How does a small helical protein hold on to a surface where greasy side chains lie among acidic ones? Covering nonpolar groups is generally favorable, but stripping water from a carboxylate is costly unless a polar partner takes its place. That is the problem posed by our target, an HTH cro/C1-type domain-containing protein.

Here is the target sequence: MNIKPIRNDDDLQAAFRRLEAIFQAEPGTPEADEMEVLVTLIEVYENRHYPIHPANPIDAIKFCMDQQGLTPRDLERYIGPSGRVSEVLNGKRGLSLSMIKRLHDGLRIPYESLLASA

And here is the starting design, a minibinder of 72 residues: MSEEEAFQIVLNFVKKRWLALMGEKPPVKVRVKARMLAKKILEGKNFTVKELIEIGKKIYKEVKEEYEKELQ

Predicted structure:
Amino acid sequence: MNIKPIRNDDDLQAAFRRLEAIFQAEPGTPEADEMEVLVTLIEVYENRHYPIHPANPIDAIKFCMDQQGLTPRDLERYIGPSGRVSEVLNGKRGLSLSMIKRLHDGLRIPYESLLASA
Amino acid sequence: MSEEEAFQIVLNFVKKRWLALMGEKPPVKVRVKARMLAKKILEGKNFTVKELIEIGKKIYKEVKEEYEKELQ
Repeated sequence: MNIKPIRNDDDLQAAFRRLEAIFQAEPGTPEADEMEVLVTLIEVYENRHYPIHPANPIDAIKFCMDQQGLTPRDLERYIGPSGRVSEVLNGKRGLSLSMIKRLHDGLRIPYESLLASA
Repeated sequence: MSEEEAFQIVLNFVKKRWLALMGEKPPVKVRVKARMLAKKILEGKNFTVKELIEIGKKIYKEVKEEYEKELQ
């Protein structure tokens, strides 16, 4: 196994291509060991150079609605009257802490997503 | 739309949905699986943006199920 550092984006892409080639490796093989090393190297490089943008709270609510087949009317129990729901979904009203708690408890939306800055 | 642009639309959708619904960035192995699935589905084909989003939803479901199965 040749271990190469990831110094730049070209190295990063090569690491992903190698992972794709050996993705099906069985545990206990040299290829499985290489995969674990590549995963670690990719994580270190990406955390340093490409921190992931936090989720937008409105996007998280909309993704949840799509996944669960919910309409804006279904959000009234968590947010309030239809006018308030509309304002929240259009980004014209922020989420209160009570709305965040109810959305988390009722729809299982992570606090990490609901508390993210827009 | 080029195949590369379509590929990035699908992958960005999966990443955004994972971040929003799982509360964390997708693990590297999940992202590699998503890339492999997207390449296979998109190879030599043309899709609308709307179709690409539906493909992203299917890929998200598959990688999430596989990830959760591995945790058991």

All structures and binding effects here are estimated by computation, and it would take experiments to confirm them. Each step edits the best binder so far, which we call the parent.

We begin with p.Lys16Thr in helix 1, where the lysine forms a salt bridge with target Asp59 and rests against target Phe63. Predicted affinity decreases sharply. The variant cannot be placed reliably on the target, so we have no new contacts to read. Threonine may be too short here, and its branching near the backbone suits a helix poorly. We keep the starting design.

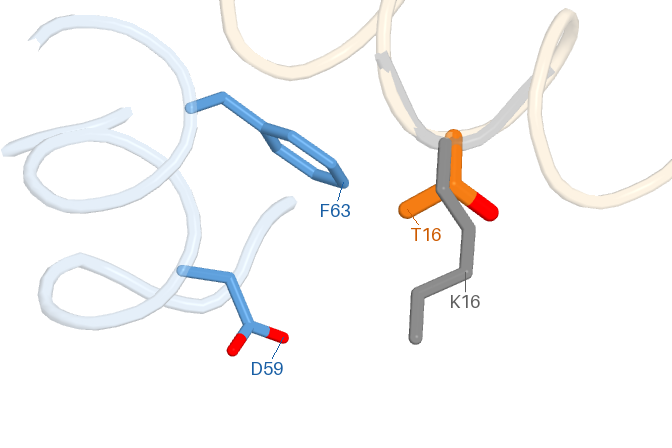
Here p.Lys16Thr is overlaid on the parent's pose, with the old side chain gray, the new one orange, and target Asp59 and Phe63 blue. Throughout, dashed lines are the polar contacts of just the one model drawn; the description keeps to bonds found in a majority of the models.

Next come p.Lys29Tyr and p.Arg31Lys, both in helix 2. Binder Lys29 lies against target Met35, while binder Arg31 pairs with target Glu46. By the score, the variant is level with the parent, which stays. The tyrosine extends to target Val39, and the lysine keeps the salt bridge while meeting target Phe16. Elsewhere some contacts appear, but binder Leu19 loses its backbone hydrogen bond to target Ser113, so gains and losses may cancel.

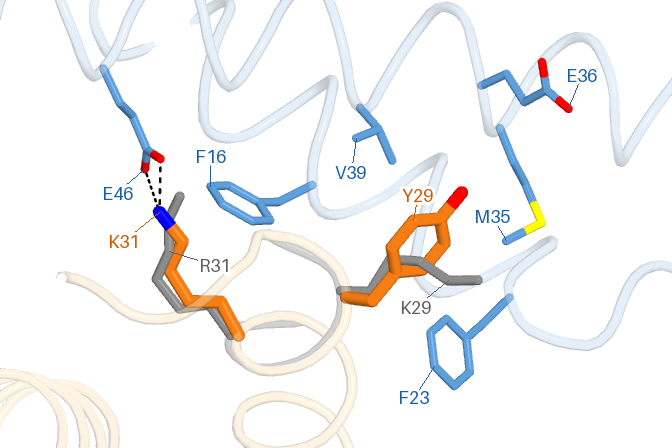
The edits p.Lys29Tyr and p.Arg31Lys appear with target Phe16, Met35, Val39 and Glu46.

With p.Met22Phe we change a helix 1 methionine that only grazes target Pro110. Predicted affinity is essentially unchanged, and the edit is set aside. The ring makes the same glancing contact, suggesting that this position is too peripheral for extra bulk to count.

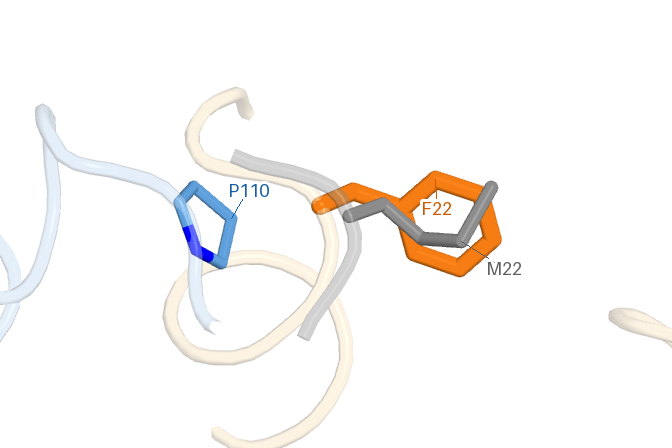
The edit p.Met22Phe is shown beside target Pro110.

Now we combine p.Val28Ala in helix 2 with p.Glu66Ser in helix 3. The valine nestles among target Val39, Ile42 and Glu43, and the glutamate just brushes target Phe23. This pair underperforms in silico and is dropped. Alanine retains only target Val39, and serine has no lasting contact. An underfilled patch is a likely cause, although serine could also weaken its helix.

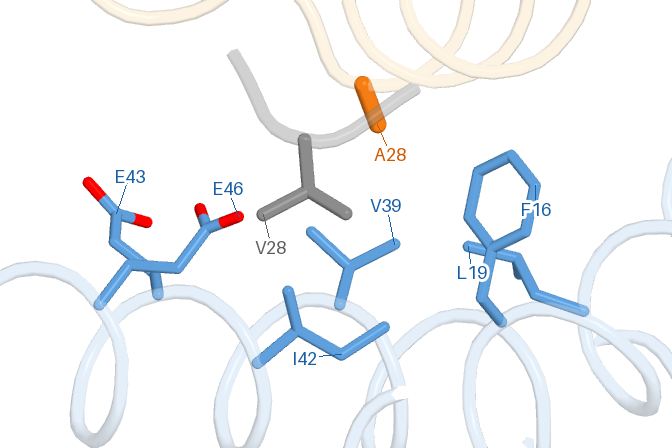
Target Val39, Ile42 and Glu43 are among the residues drawn around p.Val28Ala.

Back in helix 1, p.Ala20Tyr replaces an alanine that touches target Ala60 and Phe63 and hydrogen bonds through its backbone to target Ser113. The edit is predicted to impair binding, so alanine stays. Tyrosine keeps those contacts and adds target Asp59, but its binder neighbors lose theirs: Lys16 with target Asp59, Leu19 with target Ser113, and Leu21 with target Phe63. The large ring probably wedges apart a closely fitted region.

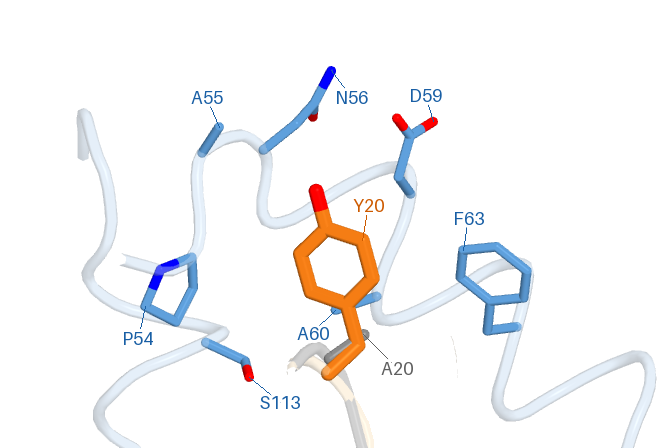
We see p.Ala20Tyr with target Asp59, Ala60, Phe63 and Ser113.

The next step joins p.Leu19Val in helix 1 to p.Gly23Tyr in the following loop. The leucine leans on target Ile52 and makes that backbone bond to target Ser113, while the glycine skims target Pro110, Glu112 and Ser113. The variant is inferior by the score and is discarded. Tyrosine settles against target Ile52, Pro110 and Glu112, but valine scarcely reaches the target, and binder Lys16 loses its salt bridge. Either the shorter side chain or the loss of a flexible glycine could be responsible.

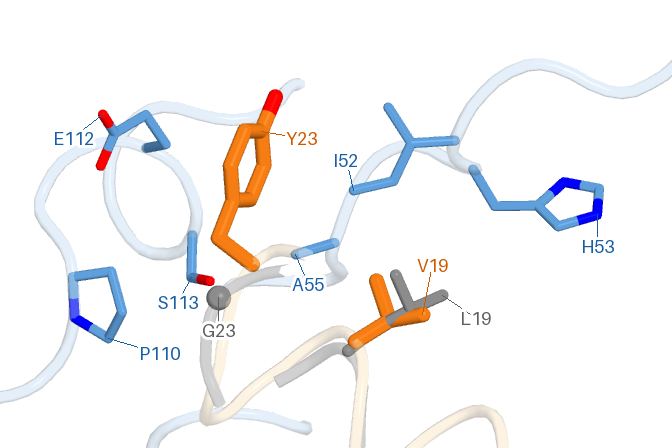
Both p.Leu19Val and p.Gly23Tyr are drawn with target Ile52, Pro110, Glu112 and Ser113.

Consider p.Leu21Ala together with p.Met36Phe. The helix 1 leucine contacts target Phe63, Cys64 and Gln67, and the helix 2 methionine lies across target Glu20 and Phe23. This variant underperforms in silico by a wide margin, leaving the parent in place. No trustworthy bound arrangement emerges. Removing bulk from one patch and adding a rigid ring at another could each spoil the fit, and we cannot separate the two.

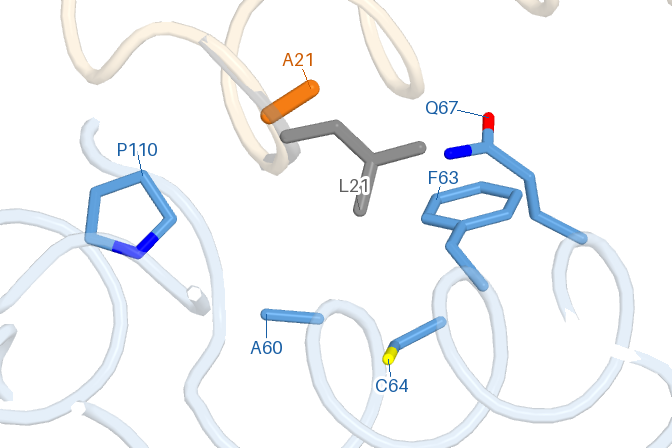
The edit p.Leu21Ala is overlaid on the parent's pose, near target Phe63, Cys64 and Gln67.

In helix 2 we try p.Lys33Leu and p.Arg35His. The lysine touches target Phe23, and the arginine rests on target Phe16 while forming a salt bridge with target Glu20. Predicted affinity holds about steady, and neither edit is kept. Leucine still meets target Phe23, now joined by binder Lys29, and histidine hydrogen bonds to target Glu20. These seem to be adequate substitutes for the old interactions.

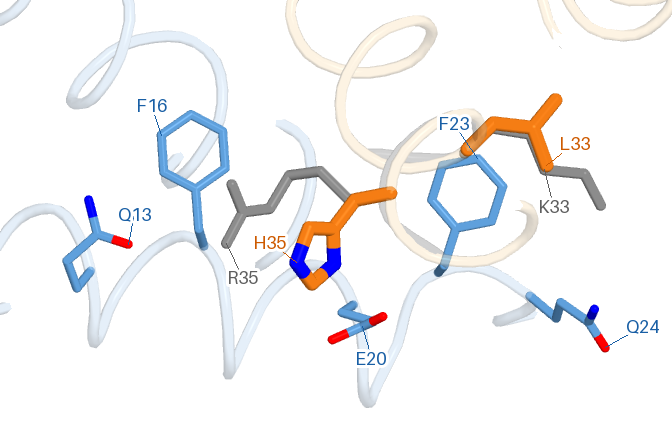
Target Phe16, Glu20 and Phe23 accompany p.Lys33Leu and p.Arg35His.

We turn to adjacent helix 1 edits, p.Phe13Glu and p.Val14Ile. The phenylalanine sits against target Phe63, and the valine has no persistent partner on the target. Predicted affinity increases greatly, and this variant becomes the parent. Glutamate hardly touches target Phe63, and isoleucine remains off the interface. Elsewhere, binder Arg17 gains a hydrogen bond to target Gln67, and binder Lys57 gains backbone-mediated bonds with target Asp66 and Gln67. Binder Lys16 loses its salt bridge to target Asp59, so that pairing appears dispensable. Perhaps the helices settle differently, but the contacts at the edited positions do not explain the gain, and neither edit can claim it alone.

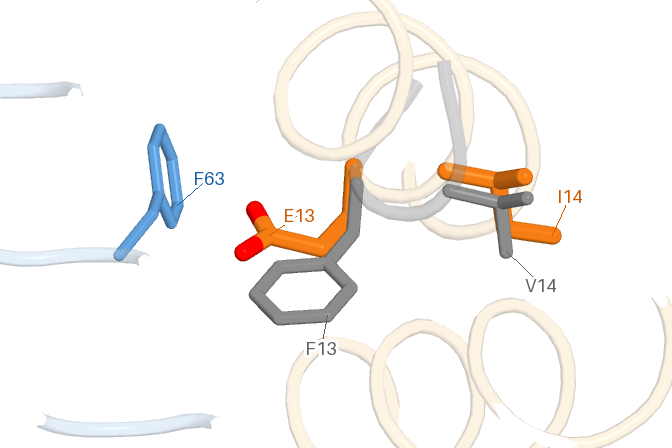
The pair p.Phe13Glu and p.Val14Ile is shown with target Phe63.

On this parent, p.Ile53Lys changes a helix 3 residue that makes no regular contact with the target. The two designs perform alike in silico, so isoleucine remains. Lysine finds no partner either, which probably explains the indifference.

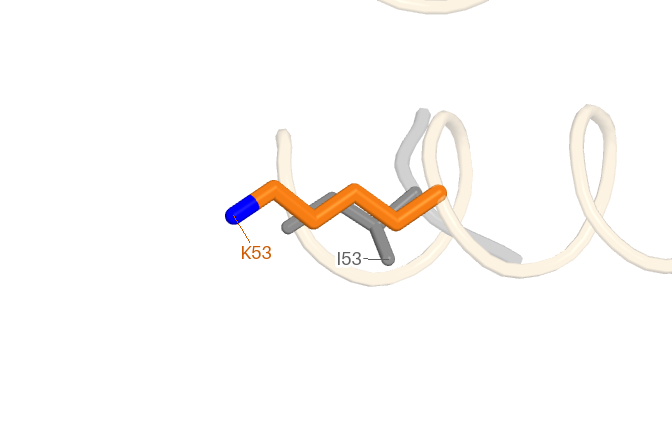
The edit p.Ile53Lys is shown with no target residue near enough to draw.

Next we pair p.Leu19Asn with p.Asn46Glu. The leucine still touches target Ile52 and bonds through its backbone to target Ser113, while binder Asn46 sits in a loop without a steady target partner. The score shows no real difference, and the parent stands. The new asparagine keeps target Ile52 and hydrogen bonds to the backbone of target His53, and the glutamate engages nothing on the target. One hydrogen bond may simply be replacing another.

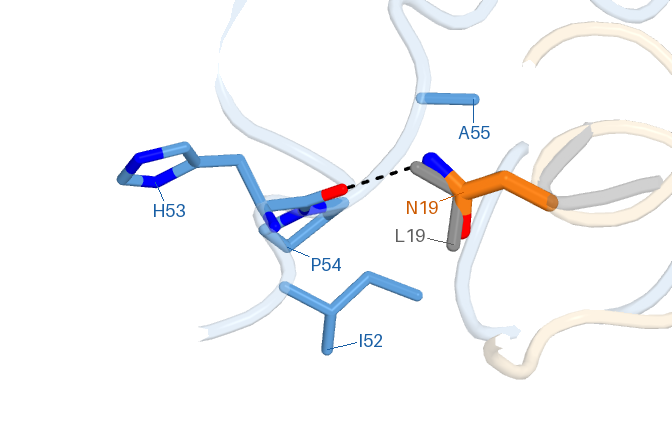
Here is p.Leu19Asn alongside target Ile52, His53, Pro54 and Ala55.

Another step applies p.Leu19Arg to that same leucine, along with p.Lys29Leu at the lysine lying on target Met35. Predicted binding is much the same, and we carry neither forward. Arginine also contacts target Ile52 and bonds to the backbone of target His53. The new leucine covers target Met35 and Val39, while binder Val28 loses touch with target Glu43. This looks like an even exchange.

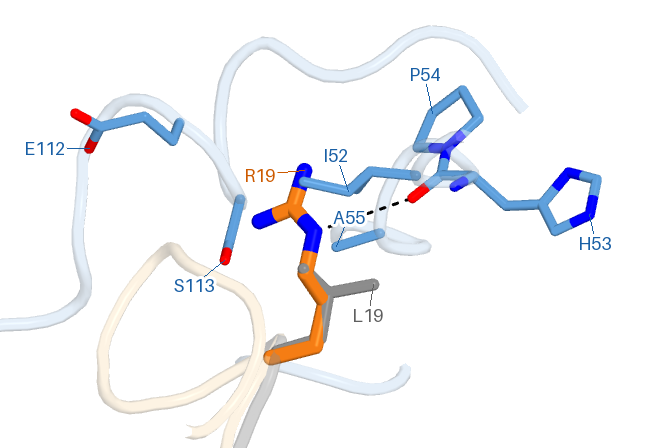
The edit p.Leu19Arg appears with target residues including Ile52, His53 and Ser113.

Now take p.Glu24Gly, in the loop after helix 1, and p.Arg31Gln. The glutamate has no stable target contact, and the arginine forms its salt bridge with target Glu46. The variant outperforms the parent in silico and replaces it. Glutamine hydrogen bonds to target Glu46 and lies against target Phe16, while glycine lightly brushes target Ile52. Binder Lys25 gains hydrogen bonds to the backbone of target Glu46 and Tyr50, although binder Leu19 loses its bond to target Ser113 and binder Arg35 its salt bridge to target Glu20. Glycine may let the loop position Lys25 more favorably, but the glutamine could matter as much.

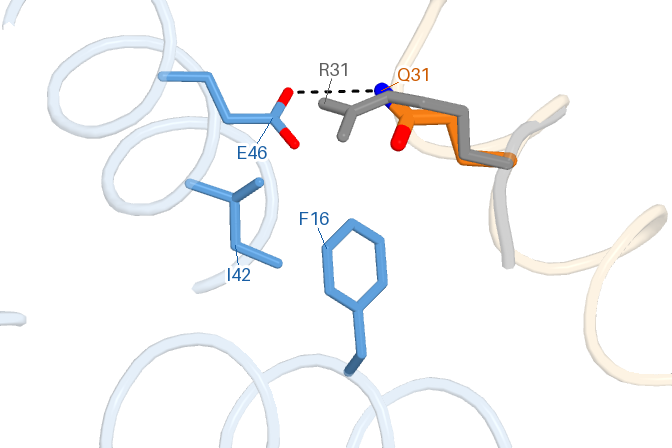
Target Phe16, Ile42 and Glu46 are drawn around p.Arg31Gln.

With p.Val28Ile we add one carbon to the valine seated among target Val39, Ile42 and Glu43. Predicted affinity decreases, and we retain valine. Isoleucine touches the same residues, and binder Ala20 regains target Phe63, but binder Lys29 loses target Val39 and binder Lys57 loses its backbone bond to target Gln67. Taken with the earlier alanine variant, this suggests a space sized for valine, where extra bulk shifts the binder.

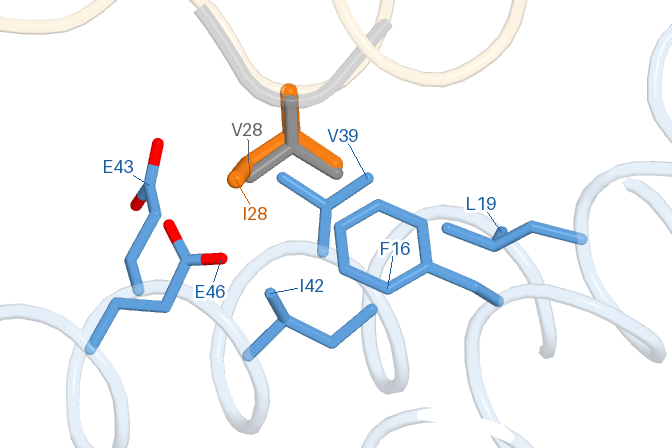
We see p.Val28Ile with target residues including Val39, Ile42 and Glu43.

The edit p.Leu21Ile moves a branch in the side chain that meets target Phe63, Cys64 and Gln67. By the score the result is inferior, so leucine stays. Isoleucine keeps the first two partners but misses target Gln67, and binder Lys57 loses its backbone bond to that residue too. Leucine's reach seems to matter, which would also fit the variant that carried alanine here.

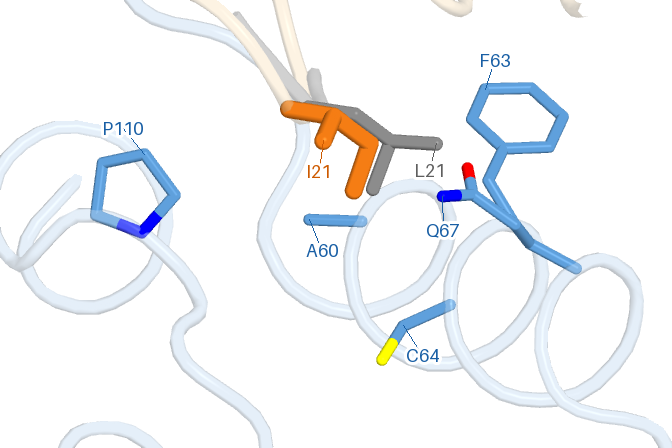
The edit p.Leu21Ile is drawn with target Phe63, Cys64 and Gln67.

We also try p.Leu19Asn by itself, on a parent whose leucine now rests against target Ala55. The edit is predicted to improve binding, and we keep it. Asparagine contacts target Ile52 and hydrogen bonds to the backbone of target His53. Why does this differ from its earlier showing? This parent has already lost the bond from position 19 to target Ser113, so the new bond may be a net gain. Alternatively, p.Asn46Glu may have masked a benefit before.

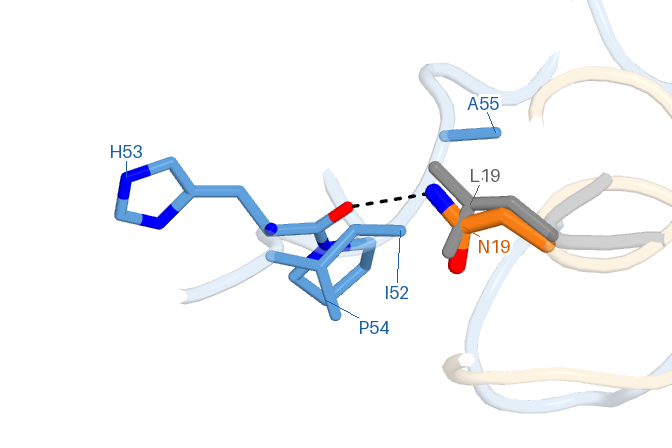
The single edit p.Leu19Asn is shown with target Ile52, His53, Pro54 and Ala55.

That variant is the best overall, carrying p.Phe13Glu, p.Val14Ile, p.Leu19Asn, p.Glu24Gly and p.Arg31Gln. It is far superior to the start by the score, and its interface is predicted with confidence.

Its sequence is: MSEEEAFQIVLNEIKKRWNALMGGKPPVKVQVKARMLAKKILEGKNFTVKELIEIGKKIYKEVKEEYEKELQ

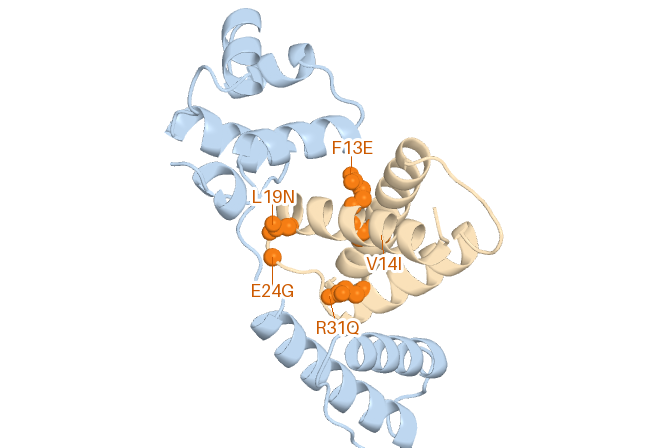
The whole final complex has the target in pale blue, the binder in pale orange, and side chains that differ from the start as orange spheres.

So what does this target want? The predictions favor closely fitted nonpolar side chains on two patches. Around target Phe63, that means a small Ala20 and a longer Leu21 on the binder, flanked by its Lys16 and Arg17. On the other patch, binder Val28 fits against target Val39 and Ile42, while binder Val32 and Met36, the former never varied, cover target Phe23.

Around those patches, the predictions favor polar partners: binder Arg17 and Lys57 for target Asp66 and Gln67, binder Lys39 for target Glu20, and binder Asn19 and Lys25 for the target's exposed backbone. They also favor binder Glu13 with Ile14, and Gly24 with Gln31, though only as tested pairs. Binder positions 29 and 33 appear tolerant of nonpolar replacements. The changes to avoid, on this computed evidence, are threonine at binder position 16, a bulky ring at 20, and reshaping Leu21 or Val28, where even isoleucine lowers predicted affinity.